Mutating a minibinder against a thioesterase domain-containing protein

Target, a thioesterase domain-containing protein from leotiomyceta: MADDAVKSREHLHIEHLVQTKLPTSPIYAFLLTGVRIVDASKGHFTARLPLSQNHMNSGNSLHGAVSATIVDWAGGMAISTHDLRSGSGVSIDIHVTYQSGAKVGEEIEIEGIAERVGGSLGFTKVTIYKVEDGKRGKIVISGTHTKFVKGSEPKKE

Starting binder, 67 residues: SSASDVEFLVEASFEVDEDGNKTMTVTMTRLTDPEDADEDKDDEAFLLVLMGAAAIAEDAMANSDNQ

A model of the two together, with the target as the first chain:
Amino acid sequence: MADDAVKSREHLHIEHLVQTKLPTSPIYAFLLTGVRIVDASKGHFTARLPLSQNHMNSGNSLHGAVSATIVDWAGGMAISTHDLRSGSGVSIDIHVTYQSGAKVGEEIEIEGIAERVGGSLGFTKVTIYKVEDGKRGKIVISGTHTKFVKGSEPKKE
Amino acid sequence: SSASDVEFLVEASFEVDEDGNKTMTVTMTRLTDPEDADEDKDDEAFLLVLMGAAAIAEDAMANSDNQ
């Protein structure tokens, strides 16, 4: 009741993309299976991912490559919440700052924000938090992801 | 086929703040014209390079921590 009474158009849209497009990418499927969209609105979403052994480096901490993959994925999802497009173009740049770790058995919360989506460029901010006591905790990673979105706009028909 | 070349610039650094905390930063920037990109193939290439860069940077930082 309180937590999932009504899902926005943006929420339903990116849940659909997760269900239909994520499995077609072997890398996304391997690393992001189990991701759950928590909330979304225009230009914003949050998701949660329980961490398993496939997310860990040899030191048993969240692998930097996995974190970077999440920033890559979440930028596209954030842009998709802006206007419900299904493709979000190609990456121009990505910037990832690693601030703390996370381990098997913990859960992370991914926040994606489309700060601006113009005709050619989409600018996004992605933050990964550790979930602590069911709530958003310390930052694991902060990043930005700029995409070239020209031609990916949804058709108006 | 990879008829068109794709180039990326990858940079990695880490900093130690006033309290001794280390943060690592990885930046990847596309150098080739995105209008020439095949979206499906280009996204996969970008992601693979990004993952490799992040893994190498993490290994490099771990070795410096053993100093």
């Amino acid at each position: 009741m309180a937590d999932d009474a009504v899902k926005s158009r943006e929420h339903l849209h990116i849940e659909h993309l997760v269900q239909t497009k994520l499995p077609t990418s072997p890398i996304y499927a391997f690393l992001l299976t189990g991701v759950r969209i928590v909330d979304a609105s225009k230009g914003h979403f949050t998701a949660r991912l329980p961490l398993s052994q496939n997310h860990m480096n040899s030191g048993n901490s969240l692998h930097g490559a996995v974190s970077a993959t999440i920033v890559d994925w979440a930028g596209g999802m954030a842009i998709s919440t802006h206007d419900l497009r299904s493709g979000s173009g190609v990456s121009i740049d990505i910037h990832v700052t690693y601030q703390s770790g996370a381990k098997v058995g913990e859960e992370i919360e991914i926040e994606g924000i489309a700060e601006r989506v113009g005709g050619s460029l989409g600018f996004t901010k992605v933050t990964i938090y550790k979930v602590e006591d069911g709530k958003r905790g310390k930052i694991v990673i902060s990043g930005t992801h700029t995409k070239f979105v020209k031609g990916s706009e949804p058709k108006k028909e | 086929s990879s008829a068109s070349d794709v180039e990326f610039l990858v940079e990695a650094s880490f900093e130690v703040d006033e309290d001794g905390n280390k943060t690592m930063t990885v930046t990847m920037t596309r150098l080739t014209d995105p209008e020439d990109a095949d979206e499906d193939k280009d996204d996969e290439a970008f992601l693979l390079v990004l993952m490799g860069a992040a893994a190498i940077a993490e290994d490099a930082m771990a070795n410096s921590d053993n100093q």

The site combined a target strand, running from Val90 to Tyr98, with a neighbouring helical surface that included Ile27, Tyr28, Ala65, Ala68, Thr69 and Asp72. The binder's second strand paired with that strand through backbone hydrogen bonds, its helix lay against the site, and the loop between them reached the target's Phe148 and Lys150. All structures and effects described here were computed, not measured.

The first mutant had tyrosine in place of both Thr27 and Leu47 of the binder, and its predicted effect was negative. Leu47 had nestled among the target's Ile27, Tyr28, Thr69 and Asp72, whereas tyrosine kept only Ile27, suggesting a poor fit for the ring. The binder's Tyr27 exchanged a hydrogen bond to target His95 for packing against Asp93 and His95. Either mutation could have been responsible.

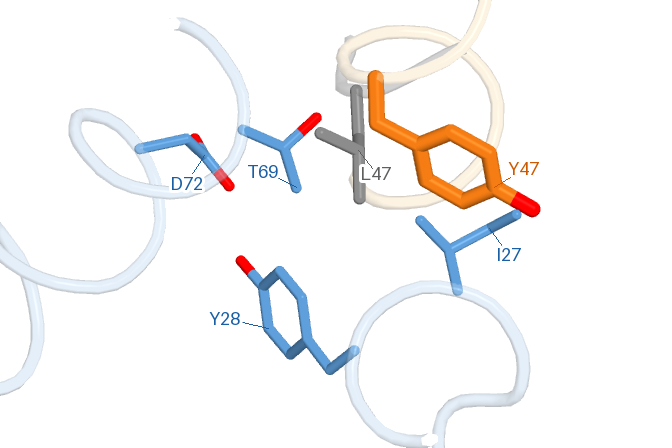
Tyrosine in place of Leu47 near Ile27, Tyr28, Thr69 and Asp72, with the old side chain gray, the new one orange and target residues blue. Each close-up shows one of several predicted models, with close polar atoms joined by dashes; the description keeps to bonds found in a majority of the models.

With proline in place of Lys22 and tyrosine in place of Leu50, the binder was far less likely to bind, by the model. Tyrosine hydrogen-bonded to the target's Asp72 but gave up leucine's nonpolar contacts with Ala68 and Ile94. Position 22 only grazed the target either way, though proline, lacking a backbone NH, may have disturbed the binder's strand.

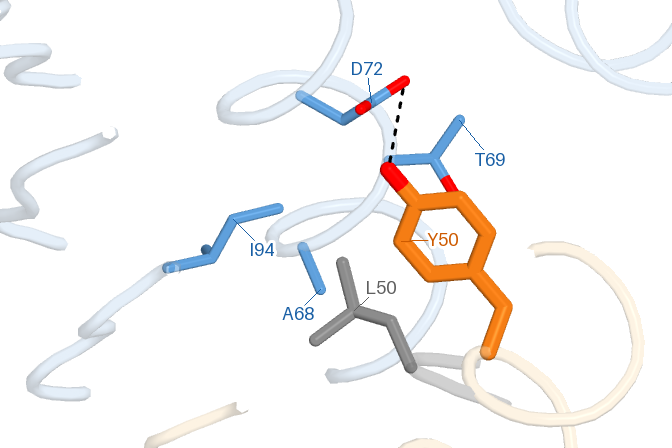
Tyrosine in place of Leu50, with the target's Ala68, Thr69, Asp72 and Ile94.

Methionine in place of Glu39 had an essentially neutral predicted effect, and the starting design remained the running best. Glutamate's hydrogen bond to the backbone of target Gly89 disappeared, but methionine still lay against Gly89 and Val90. A long side chain covering that spot may have mattered more than its charge.

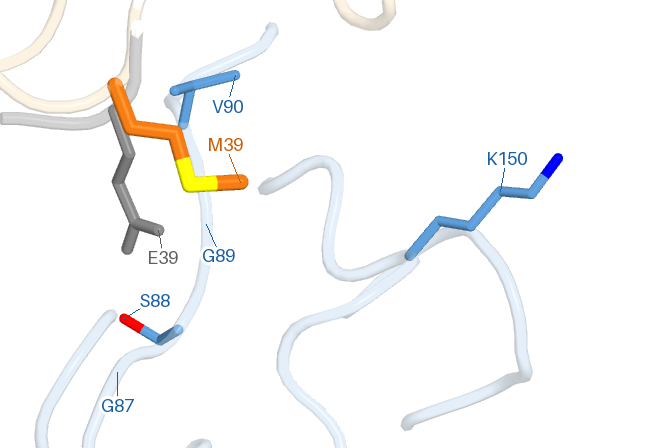
Methionine in place of Glu39, beside the target's Gly89 and Val90.

For leucine in place of both Thr25 and Ala54, the predicted effect was strongly negative. Position 25 shifted its contact from the target's His95 to Thr97. Ala54 had sat just off target Gly64, Ala65, Ala68 and Tyr98; leucine pressed on Ala65, which the binder's Met51 stopped touching. Crowding was a plausible cause, although neither mutation was tried alone.

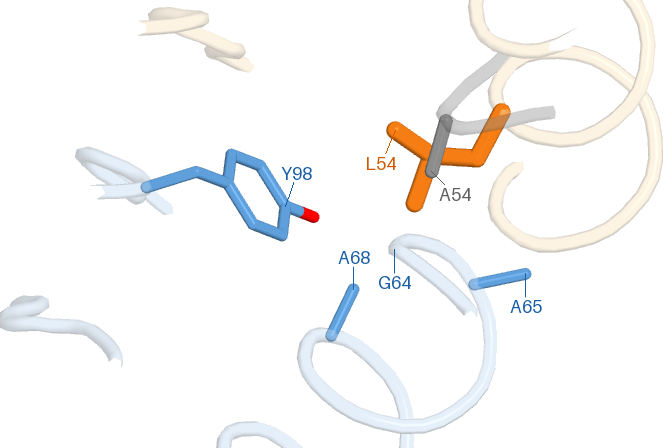
Leucine in place of Ala54, with the target's Gly64, Ala65, Ala68 and Tyr98.

Leucine in place of Met24 left the binder about as likely to bind, by the model, and was not kept. Both residues made a backbone hydrogen bond to the target's Tyr98 and rested against it, so either nonpolar side chain seemed adequate.

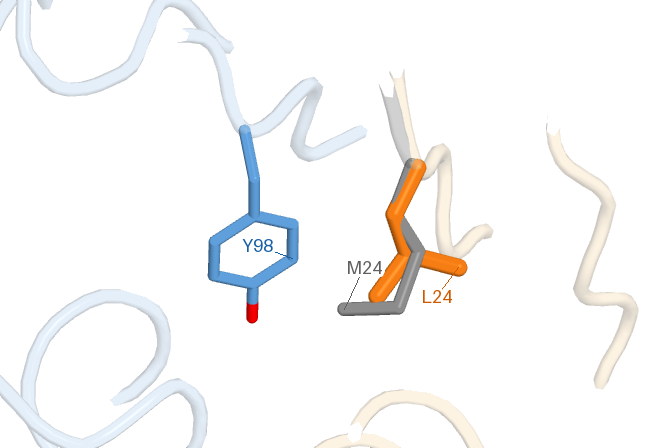
Leucine in place of Met24, next to the target's Tyr98.

Alanine in place of Val6, together with leucine in place of Met28, gave a positive predicted effect and became the running best. Position 6 had no stable target contact before or after, and position 28 kept its backbone bond to target Ile94. Elsewhere, the binder's Phe46 gained contact with Asp93, and its Glu58 stopped packing against Asn57. These small shifts did not clearly explain the gain.

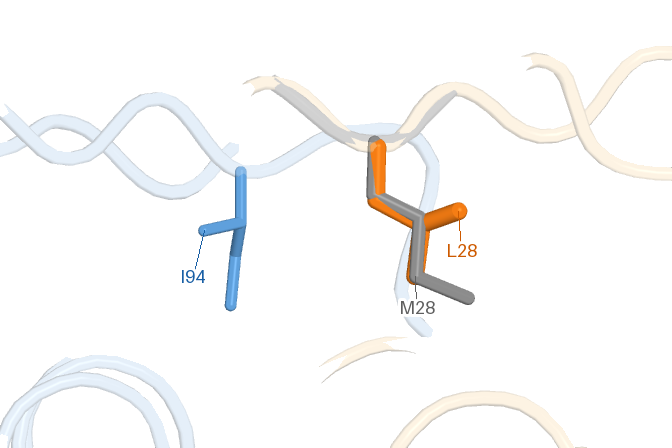
Leucine in place of Met28, next to the target's Ile94.

Valine in place of Thr27 and methionine in place of Arg30 made the binder more likely to bind, by the model, and both were carried forward. Valine, shaped like threonine but without its hydroxyl, leaned on the target's His95 instead of hydrogen-bonding to it. Methionine preserved the backbone pairing with target Ile92, while losing arginine's packing there and its bond to the Ser91 backbone. Those polar contacts were apparently dispensable. Valine's preference for strands may have helped, but the credit could not be divided.

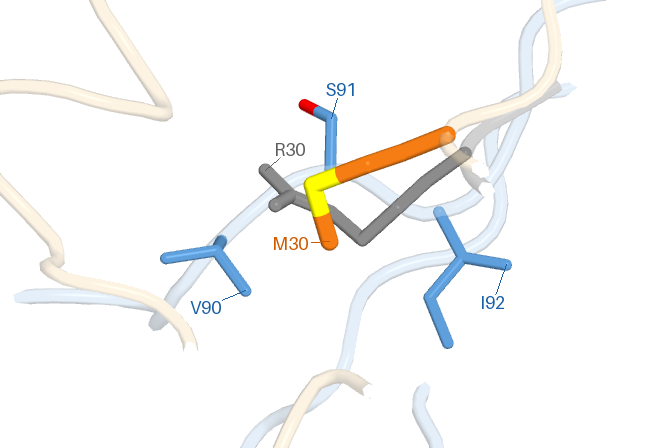
Methionine in place of Arg30, with the target's Val90, Ser91 and Ile92.

The predicted effect of alanine in place of Lys22 and glutamine in place of Ala37 was negative. Position 22 lost its faint contact with the target's Tyr98, and glutamine touched Val90 as alanine had. The binder's Met30 and Asp43 even gained packing, on target Ile92 and Val90 respectively, so the contacts left this decline unexplained.

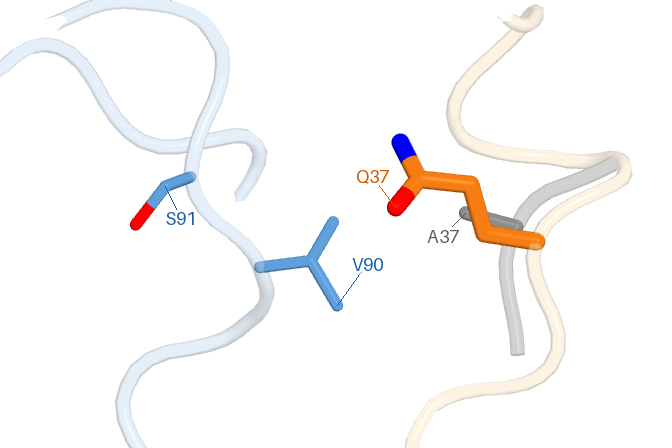
Glutamine in place of Ala37, near the target's Val90 and Ser91.

A mutant with leucine in place of Glu39 and methionine in place of Phe46 was much less likely to bind, by the model. Leucine stayed on the target's Gly89 and Val90 without glutamate's hydrogen bond, a loss that methionine there had tolerated. Met46 met the same target residues as phenylalanine: Ser91, Asp93 and Ile94. A flexible chain may have covered them less well than a flat ring, though branched leucine could also have been at fault.

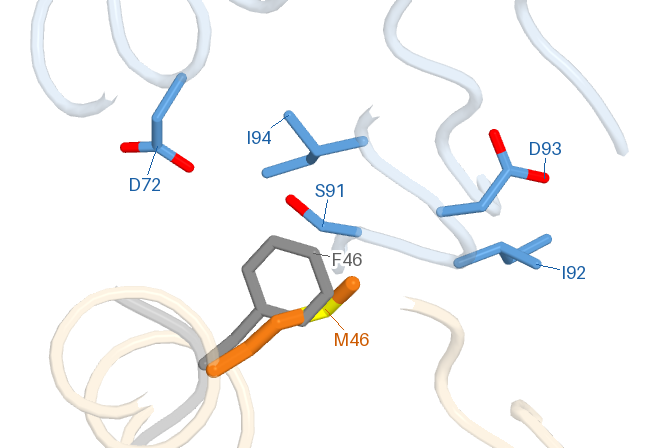
Methionine in place of Phe46, with the target's Asp72 and Ser91 through Ile94.

Putting alanine in place of Met51 and glycine in place of Glu58 had a large negative predicted effect. Alanine could not reach the target's Ile27, where methionine had rested. Glycine gave up glutamate's hydrogen bonds to target His63 and the Gly64 backbone, and it also tends to loosen helices. Both losses could have contributed.

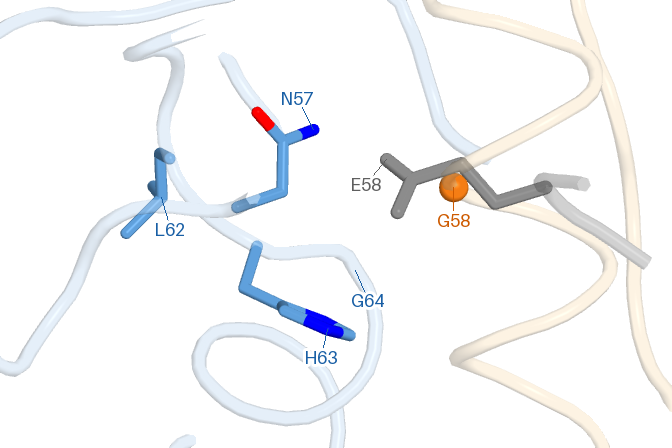
Glycine in place of Glu58, with the target's Asn57, Leu62, His63 and Gly64.

Aspartate in place of Pro34, on its own, left the binder far less likely to bind, by the model. Aspartate still touched the target's Phe148, but the binder's neighbouring Glu35 lost both its contact with that ring and its salt bridge to Lys150. Proline's rigidity probably held the loop in position, and its nonpolar ring was likely a better partner for phenylalanine than a carboxylate.

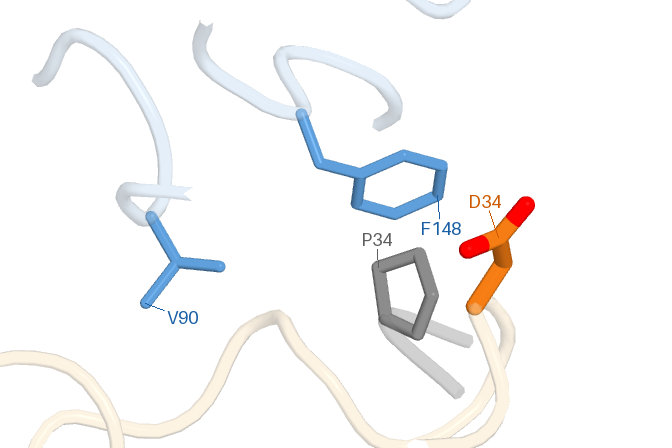
Aspartate in place of Pro34, near the target's Val90 and Phe148.

With arginine in place of Met51 and phenylalanine in place of Ala54, the predicted effect was sharply negative. Arginine touched the target's Ile27 and Ala65, bringing a charge to a nonpolar patch. Phenylalanine pressed against target Gly64, Ala65, Ala68 and Val96, while the binder's Leu48 came away from Ile27. As with leucine at 54, the added bulk may have propped the helix off the surface, but again a second mutation clouded the cause.

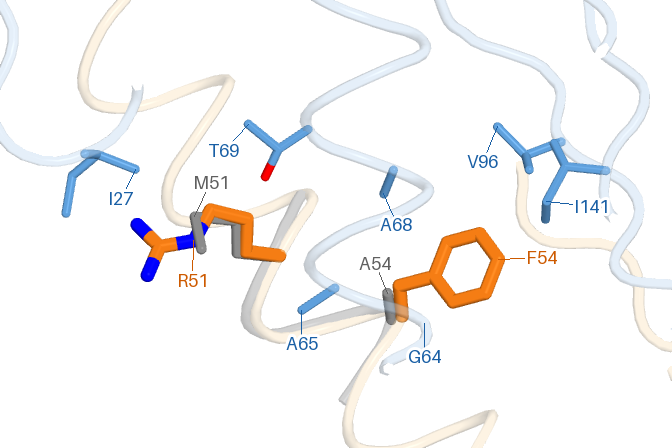
Phenylalanine in place of Ala54 and arginine in place of Met51, with the target's Ile27, Gly64, Ala65, Ala68 and Val96.

Asparagine in place of Asp43 had a positive predicted effect and joined the running best. Aspartate had hydrogen-bonded to the backbone and side chain of the target's Ser91. Asparagine bonded to the backbone of both Gly89 and Ser91, and the binder's Met30 settled against Val90. An amide can donate hydrogen bonds as well as accept them, which probably suited this exposed backbone better than a charged carboxylate did.

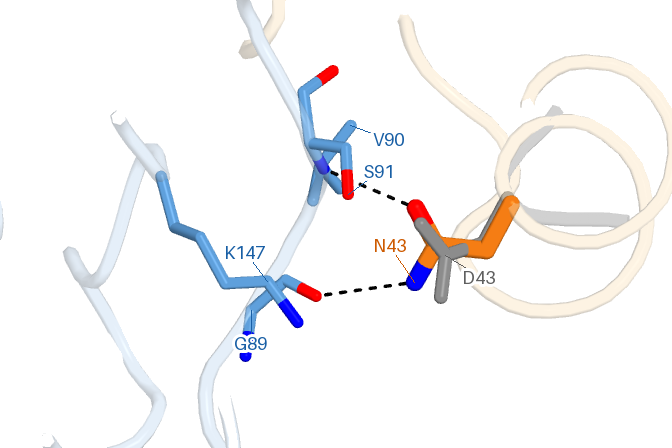
Asparagine in place of Asp43, with the target's Gly89, Val90, Ser91 and Lys147.

Phenylalanine in place of Leu47 plus tryptophan in place of Leu50 made the binder much less likely to bind, by the model. The complex could no longer be placed with confidence, so no new contacts could be trusted. The leucines had together covered the target's Ile27, Tyr28, Ala68, Thr69, Asp72 and Ile94. Taken with the earlier tyrosine mutants, this suggested too little room for aromatic rings there.

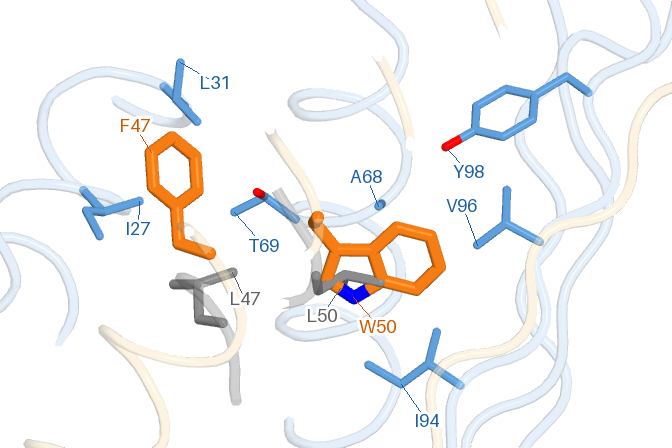
Tryptophan in place of Leu50 and phenylalanine in place of Leu47, with the target's Ile27, Leu31, Ala68, Thr69 and Ile94.

Glutamate in place of Asp59 made no real predicted difference and was not adopted. Neither residue held a steady contact with the target, and the mutation preserved the charge.

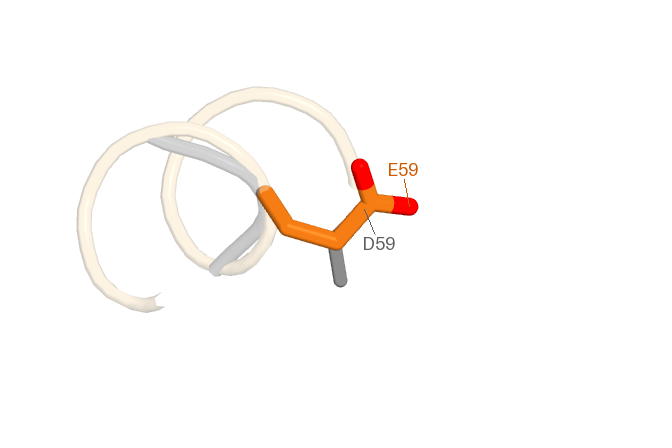
Glutamate in place of Asp59, with no target residue near enough to draw.

Combining phenylalanine in place of Leu28 with glycine in place of Glu39 gave a strongly negative predicted effect. Phenylalanine kept the backbone bond to the target's Ile94 and added packing on it, but the binder's Phe46 lost target Ile92 and its Met30 lost Val90. Glycine left Gly89 uncovered and scarcely reached Val90. The ring may have jostled its neighbours, the glycine may have weakened the helix, or both.

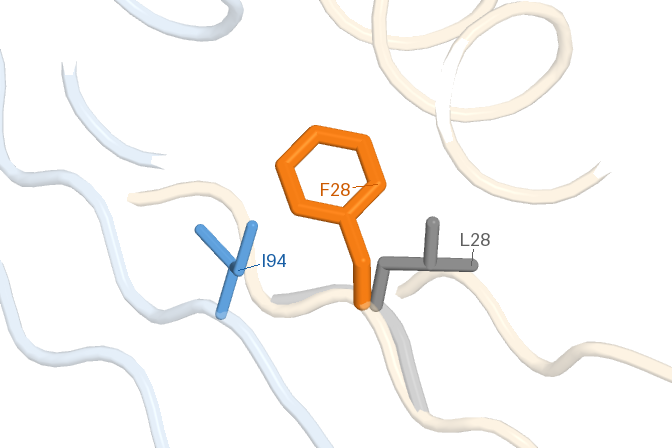
Phenylalanine in place of Leu28, next to the target's Ile94.

Aspartate in place of both Glu39 and Asn43 made the binder less likely to bind, by the model. The shorter Asp39 touched the target's Val90 but no longer Gly89. Asp43 lay against Val90 without asparagine's bonds to the Gly89 and Ser91 backbone, and the binder's Met30 lost Val90. This agreed with the earlier preference for asparagine, although position 39 may have added to the decline.

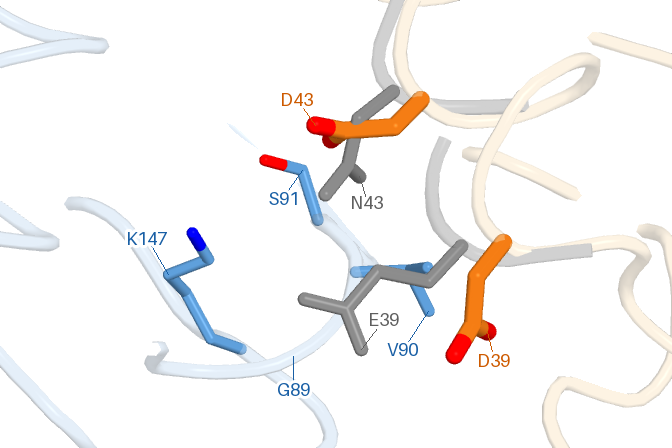
Aspartate in place of Asn43 and Glu39, with the target's Gly89, Val90, Ser91 and Lys147.

The best design overall therefore carried alanine in place of Val6, valine in place of Thr27, leucine in place of Met28, methionine in place of Arg30 and asparagine in place of Asp43. Its interface was confidently modelled, and it was predicted to be far more likely to bind than the starting design.

Final binder: SSASDAEFLVEASFEVDEDGNKTMTVVLTMLTDPEDADEDKDNEAFLLVLMGAAAIAEDAMANSDNQ

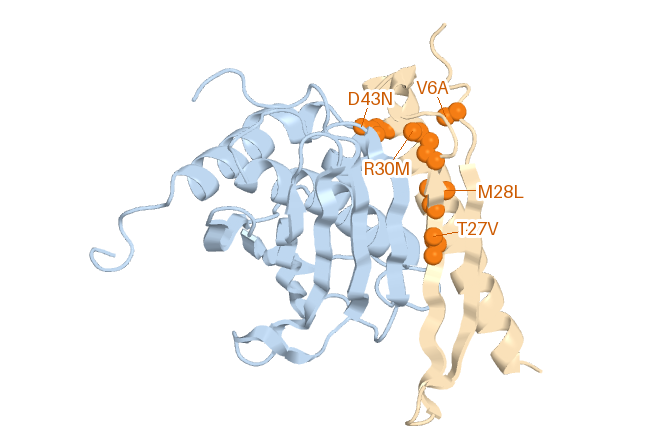
The final complex, with the target pale blue, the binder pale orange and the side chains that differ from the start as orange spheres.

For this target, the predictions favored a binder strand whose positions 24, 26, 28 and 30 paired with the backbone of target Tyr98, Val96, Ile94 and Ile92. Methionine or leucine served at binder position 24, and the best design had nonpolar Val27, Leu28 and Met30. In the loop, they favored Pro34 against the target's Phe148, with Glu35 reaching Lys150.

On the binder's helix, the clearest preference was asparagine at 43, bonding to the target's Gly89 and Ser91 backbone, while a long glutamate or methionine worked at 39. Evidence from paired mutations also favored Phe46 over the target strand, leucines at 47 and 50 and methionine at 51 against the helical surface, a small alanine at 54, and Glu58 bonding near target Asn57 and Gly64. The changes to avoid, by the model, were aspartate at 34 or 43 and, less certainly, aromatic rings at 28, 47 or 50, bulk at 54, alanine or arginine at 51, and glycine at 39 or 58.